# Fitting a minibinder to a plasmid-related protein from Bacillales

The surface this binder covers is a patchwork of helix, strand and loop, with hydrophobic side chains lying among polar and charged ones. It belongs to a plasmid-related protein from Bacillales, and the helical, 92-residue minibinder meets it mainly through helix 2.

Target sequence: MISAFCRQYPIKHIKNKHAAIFAAYHRDIPNIISNPDYVGQNPKEPSSIELYKFLTDHLLVAIKLDPSGYLYLSSFYDLHNGSDKIKKRLRTGRIVPFSSI

Starting binder: MLKEIFKKIVEYEKKLKKLVKELKKAKSPKERRRLIREILQALGVFLFLLFQFIEYIEENGLNEKEIKEVLKEIPGDEKEYFEALIKGYKEI

Modelled complex:
């Protein structure tokens, strides 16, 4: 069974909504997922894992575990005001350094 | 080279399915964090291999006949999914 990561709908949605970020960074997605700076959960979506990586821009990849057991890419975008947001999310415990897990 | 990429893709897809099943059963926070790390690492490798495969198709201008030839080594129950994925990726 192949991962839902390659299903057209999630990729098409991300490409349409964040075209410039997708064009610049989509080849970095594997590295962002396997070697992020920070990892956390969106408190509004606890089945979702957030992966944070600084690559000139502050990038965020969100991965969701589907109820049927598939993993899929649900979001990919640059975090506006990323330095400030990351500081805040570290203070609240929403994210932690990837090295701490 | 392309055959090796396919073998690895299938290997990592099976590994991810197993790890996700283990995560659903895991209760301790330490075990869950370990499984999450392993899942993320395996997923990164899986996507890297998938992107390498797609780049090969694009760089060499493979047509549908050539793609089907490359896909012959995929087990039948996954072949149709790969064909749909590649077709959908080309339309993007």
């Amino acid at each position: 069974m192949i991962s839902a990561f390659c299903r057209q709908y999630p990729i098409k949605h991300i490409k349409n909504k964040h075209a410039a970020i997708f064009a610049a960074y989509h080849r970095d997605i594997p590295n962002i997922i396997s070697n992020p700076d920070y990892v956390g959960q969106n408190p509004k979506e606890p089945s979702s894992i957030e992966l944070y990586k600084f690559l000139t821009d502050h990038l965020l990849v969100a991965i969701k575990l589907d109820p049927s057991g598939y993993l899929y890419l649900s979001s990919f975008y640059d975090l506006h005001n990323g330095s400030d947001k990351i500081k805040k999310r570290l203070r609240t415990g929403r994210i932690v350094p990837f090295s701490s897990i | 080279m392309l055959k090796e990429i396919f073998k690895k893709i299938v290997e990592y897809e099976k590994k991810l399915k197993k790890l996700v099943k283990e995560l659903k059963k895991a209760k301790s926070p330490k075990e869950r964090r370990r499984l999450i790390r392993e899942i993320l690492q395996a997923l990164g490798v899986f996507l890297f291999l998938l992107f390498q495969f797609i780049e090969y198709i694009e760089e060499n201008g493979l047509n549908e006949k050539e793609i089907k030839e490359v896909l012959k080594e995929i087990p039948g129950d996954e072949k149709e999914y790969f064909e749909a994925l590649i077709k959908g990726y080309k339309e993007i």

All structures and outcomes here are computed, with a structure prediction model's interface score standing in for measurement. Each design mutates the reference, the best binder so far, and is compared with it.

## L47V

Problem: What does a shorter, branched side chain do in the middle of helix 2?

Solution: Predicted binding is improved. Leucine packs against target F5 and P30, whereas valine touches Y9, P30 and I33. The compact side chain may sit more comfortably around the target's proline. L47V enters the reference.

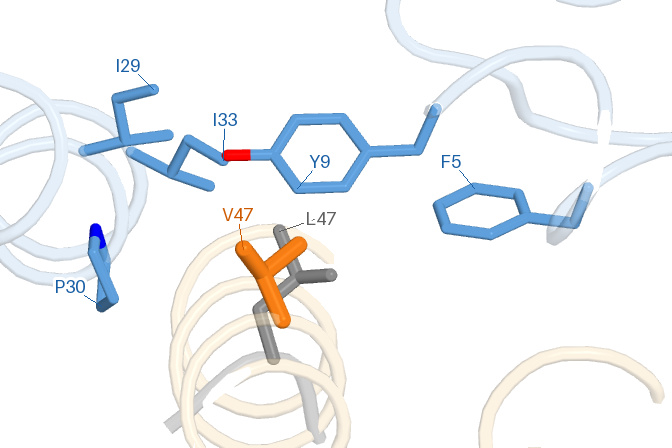
L47V near target F5, Y9, P30 and I33, with the old side chain gray, the new one orange and target residues blue. Dashes in these pictures mark polar contacts in a single prediction; the text goes by what most predictions agree on, which may be fewer bonds.

## I39L and L40I

Problem: Can neighboring isoleucine and leucine residues in helix 2 trade places?

Solution: The swap brings a large predicted loss. Position 39 moves from grazing target L71 to packing against it. Position 40 keeps target L51 and F98 but exchanges I33 for P36 and V39. Branching probably matters here, though the two effects cannot be separated.

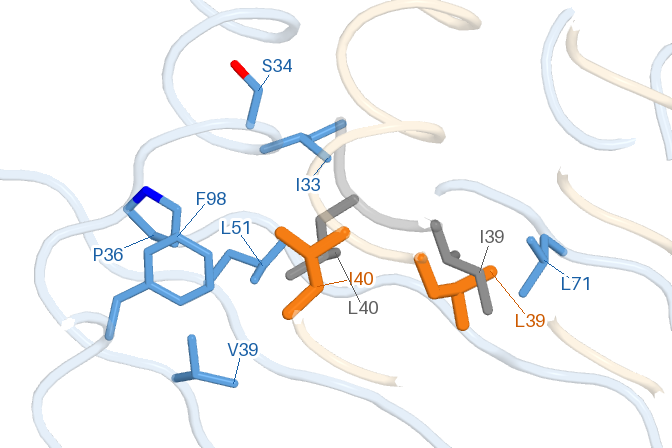
I39L and L40I with target I33, P36, V39, L51, L71 and F98.

## I36P

Problem: How does proline fare early in helix 2?

Solution: It is predicted to be tolerated. Isoleucine only brushes target I101, and proline has no lasting contact, so there seems little to lose. The reference keeps I36.

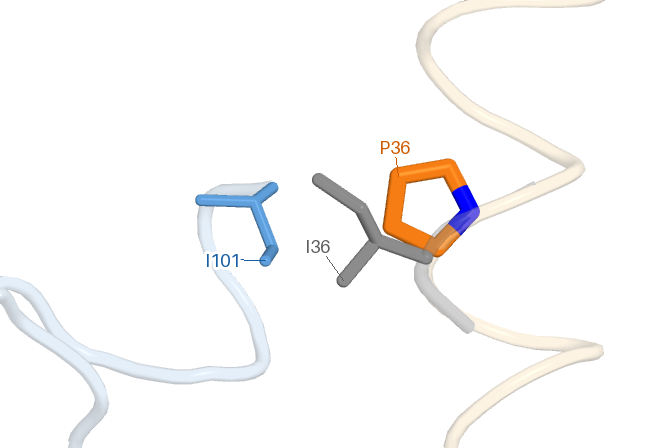
I36P beside target I101.

## E55D

Problem: What happens when an acid late in helix 2 is shortened by one carbon?

Solution: Predicted affinity is higher. Both acids form a salt bridge with target R27, and the less flexible aspartate may hold it more favorably. Elsewhere, binder Q41 gains a hydrogen bond to the backbone of target S34, while binder V47 leaves target I33. E55D is carried forward.

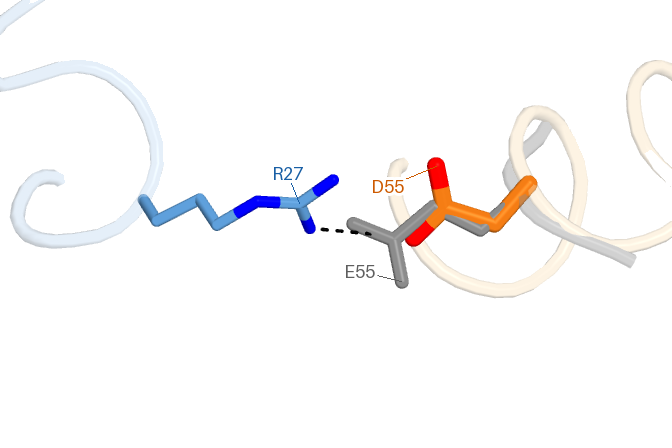
E55D beside target R27.

## G44M

Problem: What follows from giving a helix 2 glycine a long side chain?

Solution: The design is far inferior by the score. Glycine lightly touches target P30 and I33. Methionine packs against P30 and S34, but the binder shifts and its Q41 hydrogen bond disappears. Glycine probably allows a close approach that methionine obstructs.

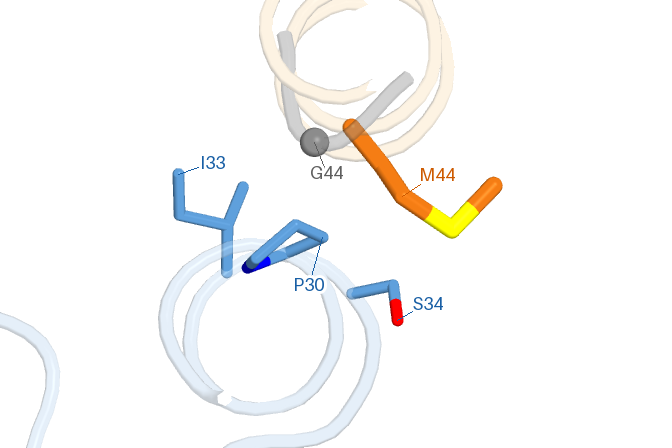
G44M with target P30, I33 and S34.

## L43Y

Problem: How does an aromatic ring compare with leucine at position 43 of helix 2?

Solution: Predicted binding is essentially unchanged. Tyrosine retains leucine's contacts with target I33 and I63, adds L71, Y72 and L73, and hydrogen-bonds to the L73 backbone. However, the binder shifts, losing its Q41 hydrogen bond and the contact between its V20 and target L71. These changes may cancel, and the reference stays.

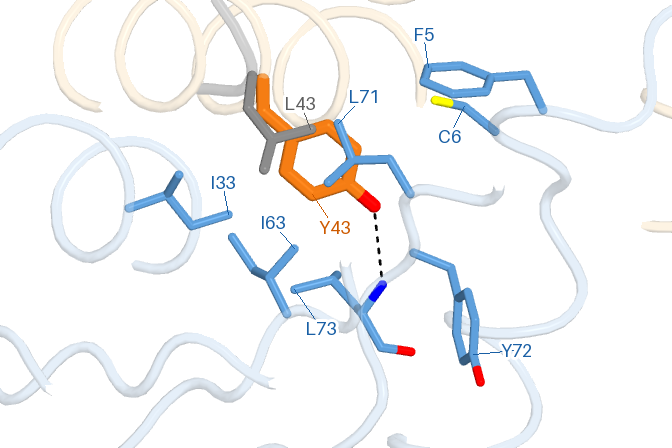
L43Y with target I33, I63, L71, Y72 and L73.

## L40Y

Problem: What does tyrosine do one helical turn earlier?

Solution: It is predicted to be severely damaging. The ring keeps target L51 and F98 but trades leucine's I33 contact for I49. The binder moves, its V20 leaves target L65 and L71, and its Q41 hydrogen bond breaks. Both replacements at position 40 give up I33, suggesting that leucine's shape suits this hydrophobic site.

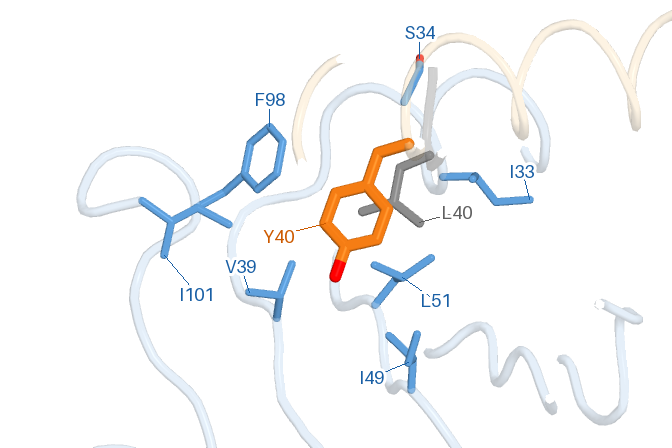
L40Y with target I33, I49, L51 and F98.

## D55W

Problem: Can tryptophan stand in for the aspartate?

Solution: Predicted binding is reduced. The salt bridge with target R27 disappears, and tryptophan finds no stable partner. The charge pairing appears to be what this position offers.

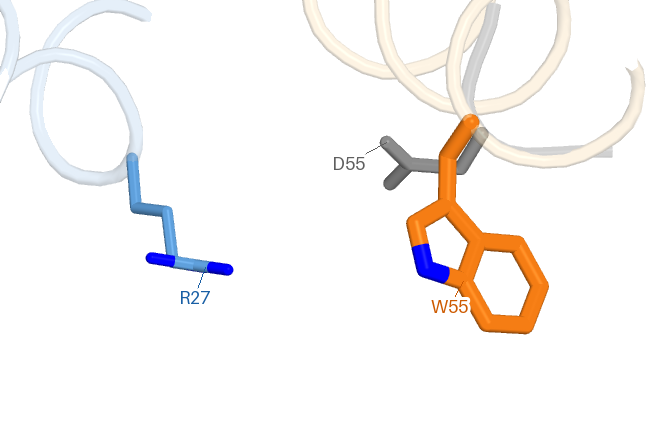
D55W beside target R27.

## I36V and I92V

Problem: What comes of trimming isoleucines in helix 2 and at the binder's C-terminus?

Solution: Predicted affinity is lower. Position 36 still skims target I101, while position 92 goes from packing against target I11 to merely brushing I11 and K15. The looser terminal contact is a plausible cause, although neither mutation is tested alone.

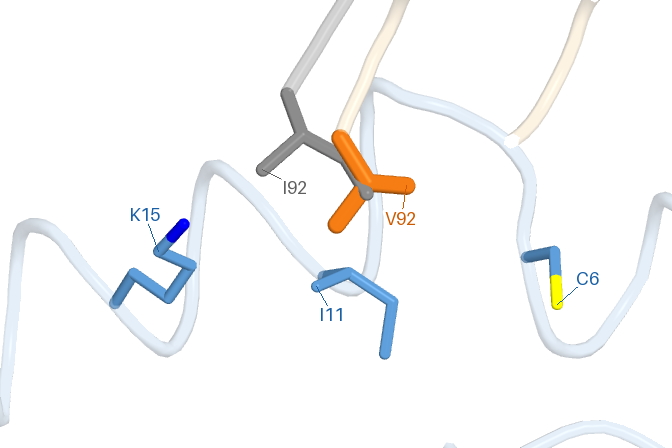
I92V with target C6, I11 and K15.

## I54R

Problem: How does a positive charge behave next to binder D55?

Solution: The design is about level by the score. Isoleucine grazes target I11, whereas arginine lies near the like-charged target R27, and the binder's Q41 hydrogen bond is lost. The contacts do not explain why this costs so little. I54 stays.

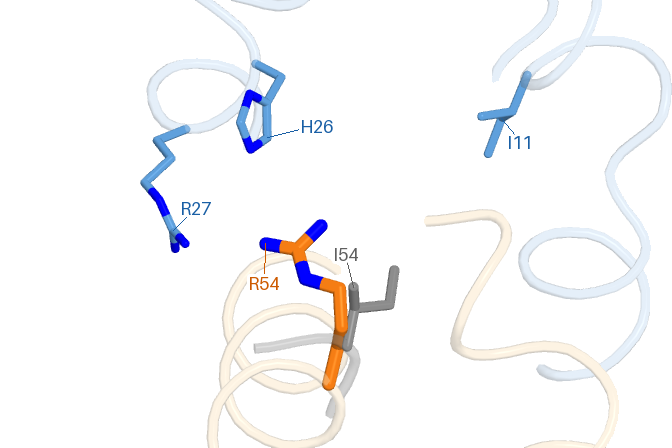
I54R with target I11, H26 and R27.

## I36L and L43F

Problem: What do leucine at 36 and phenylalanine at 43 do together?

Solution: The pair is predicted to be tolerated, without a gain. L36 remains peripheral, near target I49 and I101. Like tyrosine, F43 extends the packing to target L71, Y72 and L73. Possibly offsetting this, binder V20 loses target L71, binder L50 loses target F5, and the Q41 hydrogen bond goes. Neither mutation is kept.

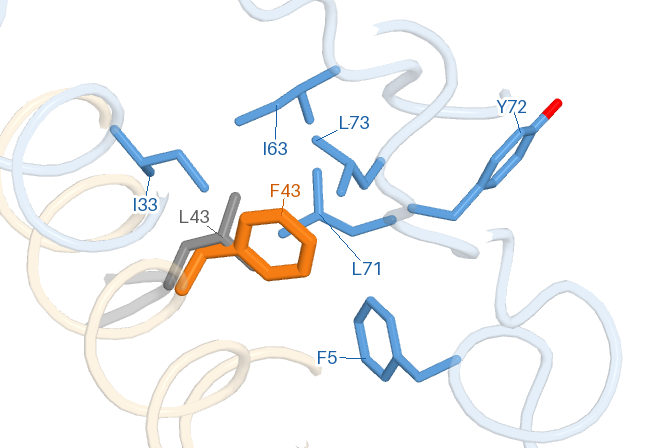
L43F with target I33, I63, L71, Y72 and L73.

## Y81L and G88V

Problem: How do two aliphatic substitutions in helix 4 play out?

Solution: The result is a predicted loss. Neither original residue steadily touches the reference's target surface. Now L81 grazes target C6, V88 packs against it, and binder E13 and F46 reach target I2. These added contacts do not account for the decline.

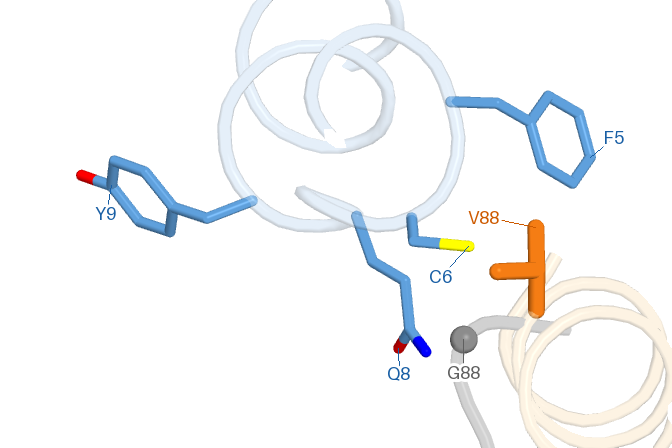
G88V with target F5, C6, Q8 and Y9.

## V47L and G88N

Problem: What if leucine returns to 47 while asparagine enters helix 4?

Solution: This design is inferior by the score. L47 adds target F5 to valine's P30 contact, and N88 meets target S3 where glycine had no partner. Binder L50, meanwhile, loses target F5. The result agrees with the earlier preference for valine, but G88N may contribute.

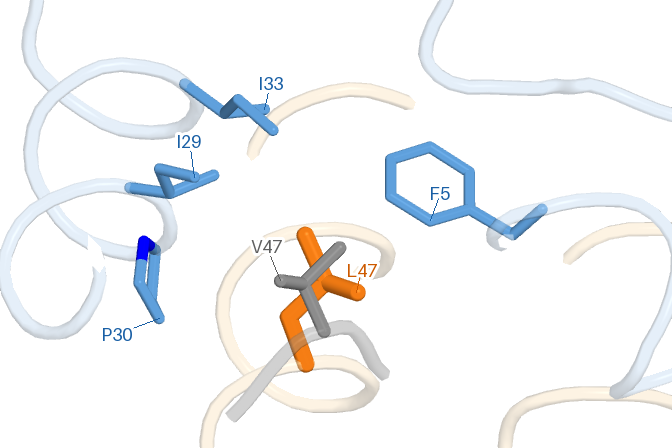
V47L with target F5, I29, P30 and I33.

## L43Y and F51L

Problem: What happens when helix 2 gains a ring at 43 and loses one at 51?

Solution: The combination is predicted to be advantageous. Y43 keeps target I33 and I63, adds L71 and Y72, and hydrogen-bonds to the backbones of Q8 and L73. Binder position 51 keeps target P30 and exchanges H26 for Y9. The binder's Q41 hydrogen bond is lost, so it is evidently dispensable here.

L43Y alone is neutral on the same reference, so F51L appears to matter, either by itself or by helping tyrosine settle. Both mutations join the reference.

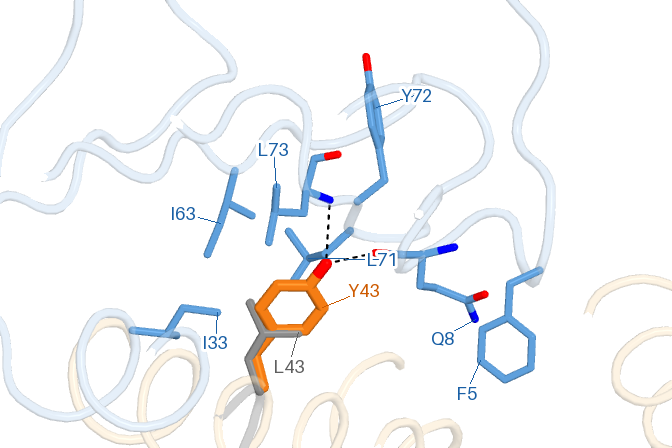
L43Y with target Q8, I33, I63, L71, Y72 and L73.

## D55P

Problem: How does proline fare late in helix 2?

Solution: Predicted affinity is much lower. The salt bridge with target R27 vanishes, with no contact replacing it at this position. Proline also lacks the backbone hydrogen bond donor a helix uses, which may add to the cost.

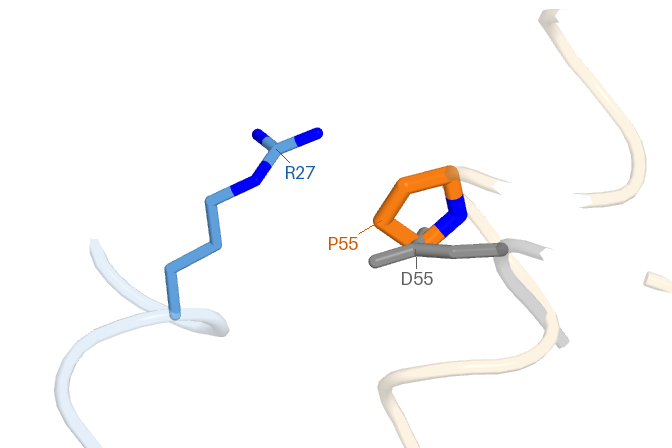
D55P beside target R27.

## L50N

Problem: Can a polar side chain of similar size replace this helix 2 leucine?

Solution: The mutation is predicted to be damaging. Leucine packs against target F5, C6 and Y9, while asparagine holds no steady contact. An amide is probably a poor match for this largely nonpolar loop patch.

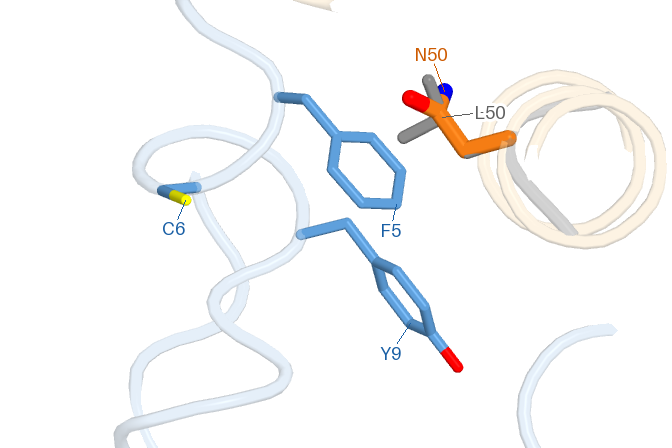
L50N with target F5, C6 and Y9.

## R37E and G88S

Problem: What does a charge reversal in helix 2 do alongside a serine in helix 4?

Solution: Predicted binding is sharply reduced. R37 packs against target F98 and I101 and hydrogen-bonds to the I101 backbone, but glutamate only grazes I101. Position 88 moves from brushing target A4 and F5 to packing against Q8. The binder shifts, its L40 leaves target I33, and its Y43 loses the bond to target Q8. Losing arginine's reach and hydrogen bond is a likely cause, though serine's share is unknown.

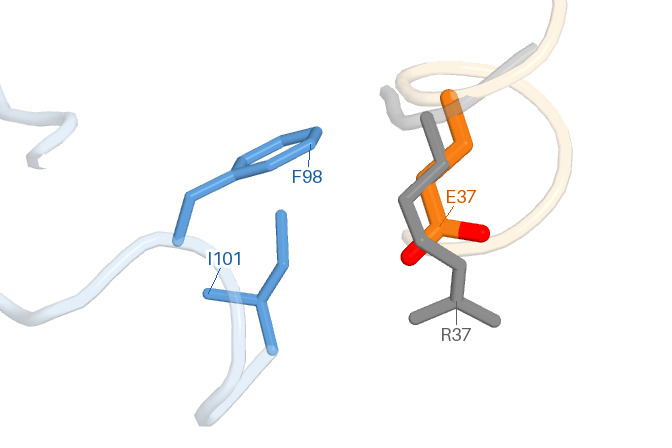
R37E with target F98 and I101.

## E13Y

Problem: How does an aromatic ring perform on helix 1?

Solution: Predicted affinity falls. Glutamate lightly touches target R7 and Q8, and tyrosine packs against Q8. Removing an acid near the arginine might be responsible, but the contacts leave this open.

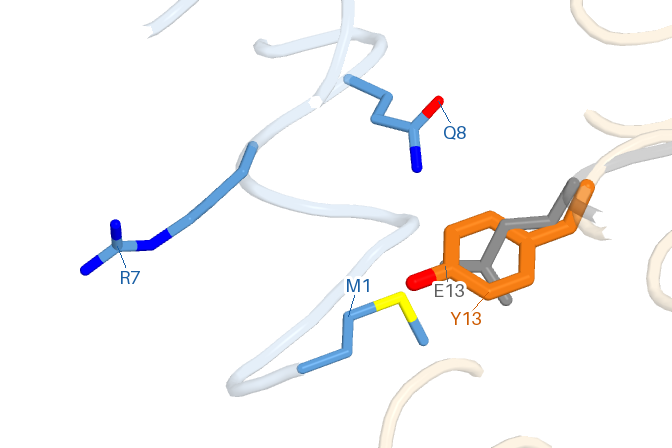
E13Y with target M1, R7 and Q8.

## What this target wants from a binder

The best design carries L43Y, L47V, F51L and E55D. It is far superior to the start by the score, and its interface is predicted with confidence.

Final binder: MLKEIFKKIVEYEKKLKKLVKELKKAKSPKERRRLIREILQAYGVFVFLLLQFIDYIEENGLNEKEIKEVLKEIPGDEKEYFEALIKGYKEI

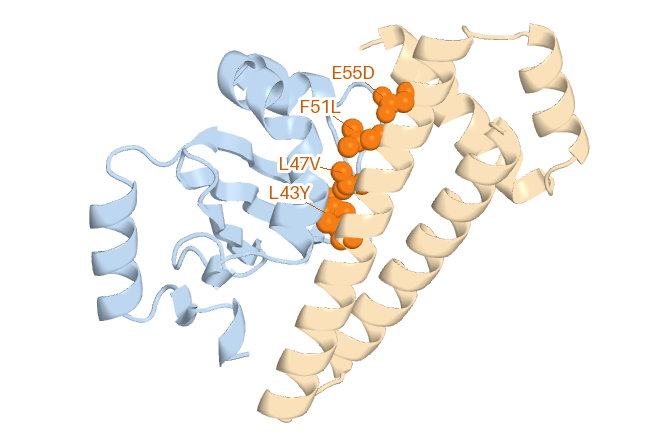
The final complex, with the target pale blue, the binder pale orange and side chains that differ from the start as orange spheres.

The predictions favor a closely fitted, mostly hydrophobic helix 2. They prefer leucine at 40 against target I33, L51 and F98, glycine at 44, compact valine at 47 beside target P30, and leucine at 50 against target F5, C6 and Y9. Tyrosine at 43, which bonds to the target backbone, is favored when paired with leucine at 51.

Charged residues flank this core: binder R37 reaches the backbone of target I101, and binder D55 pairs with target R27. Binder V20 adds packing against target L65 and L71, while binder F53, I54, L85, Y89 and I92 gather around target F5.

The predictions disfavor bulk at 40 or 44, a polar amide at 50, tyrosine at 13 and removal of the acid at 55. Designs that reverse the charge at 37, shorten 92 or replace G88 also score lower, though each contains a second mutation. Throughout, predicted binding seems to depend more on how well a side chain fits than on how much of the target it touches.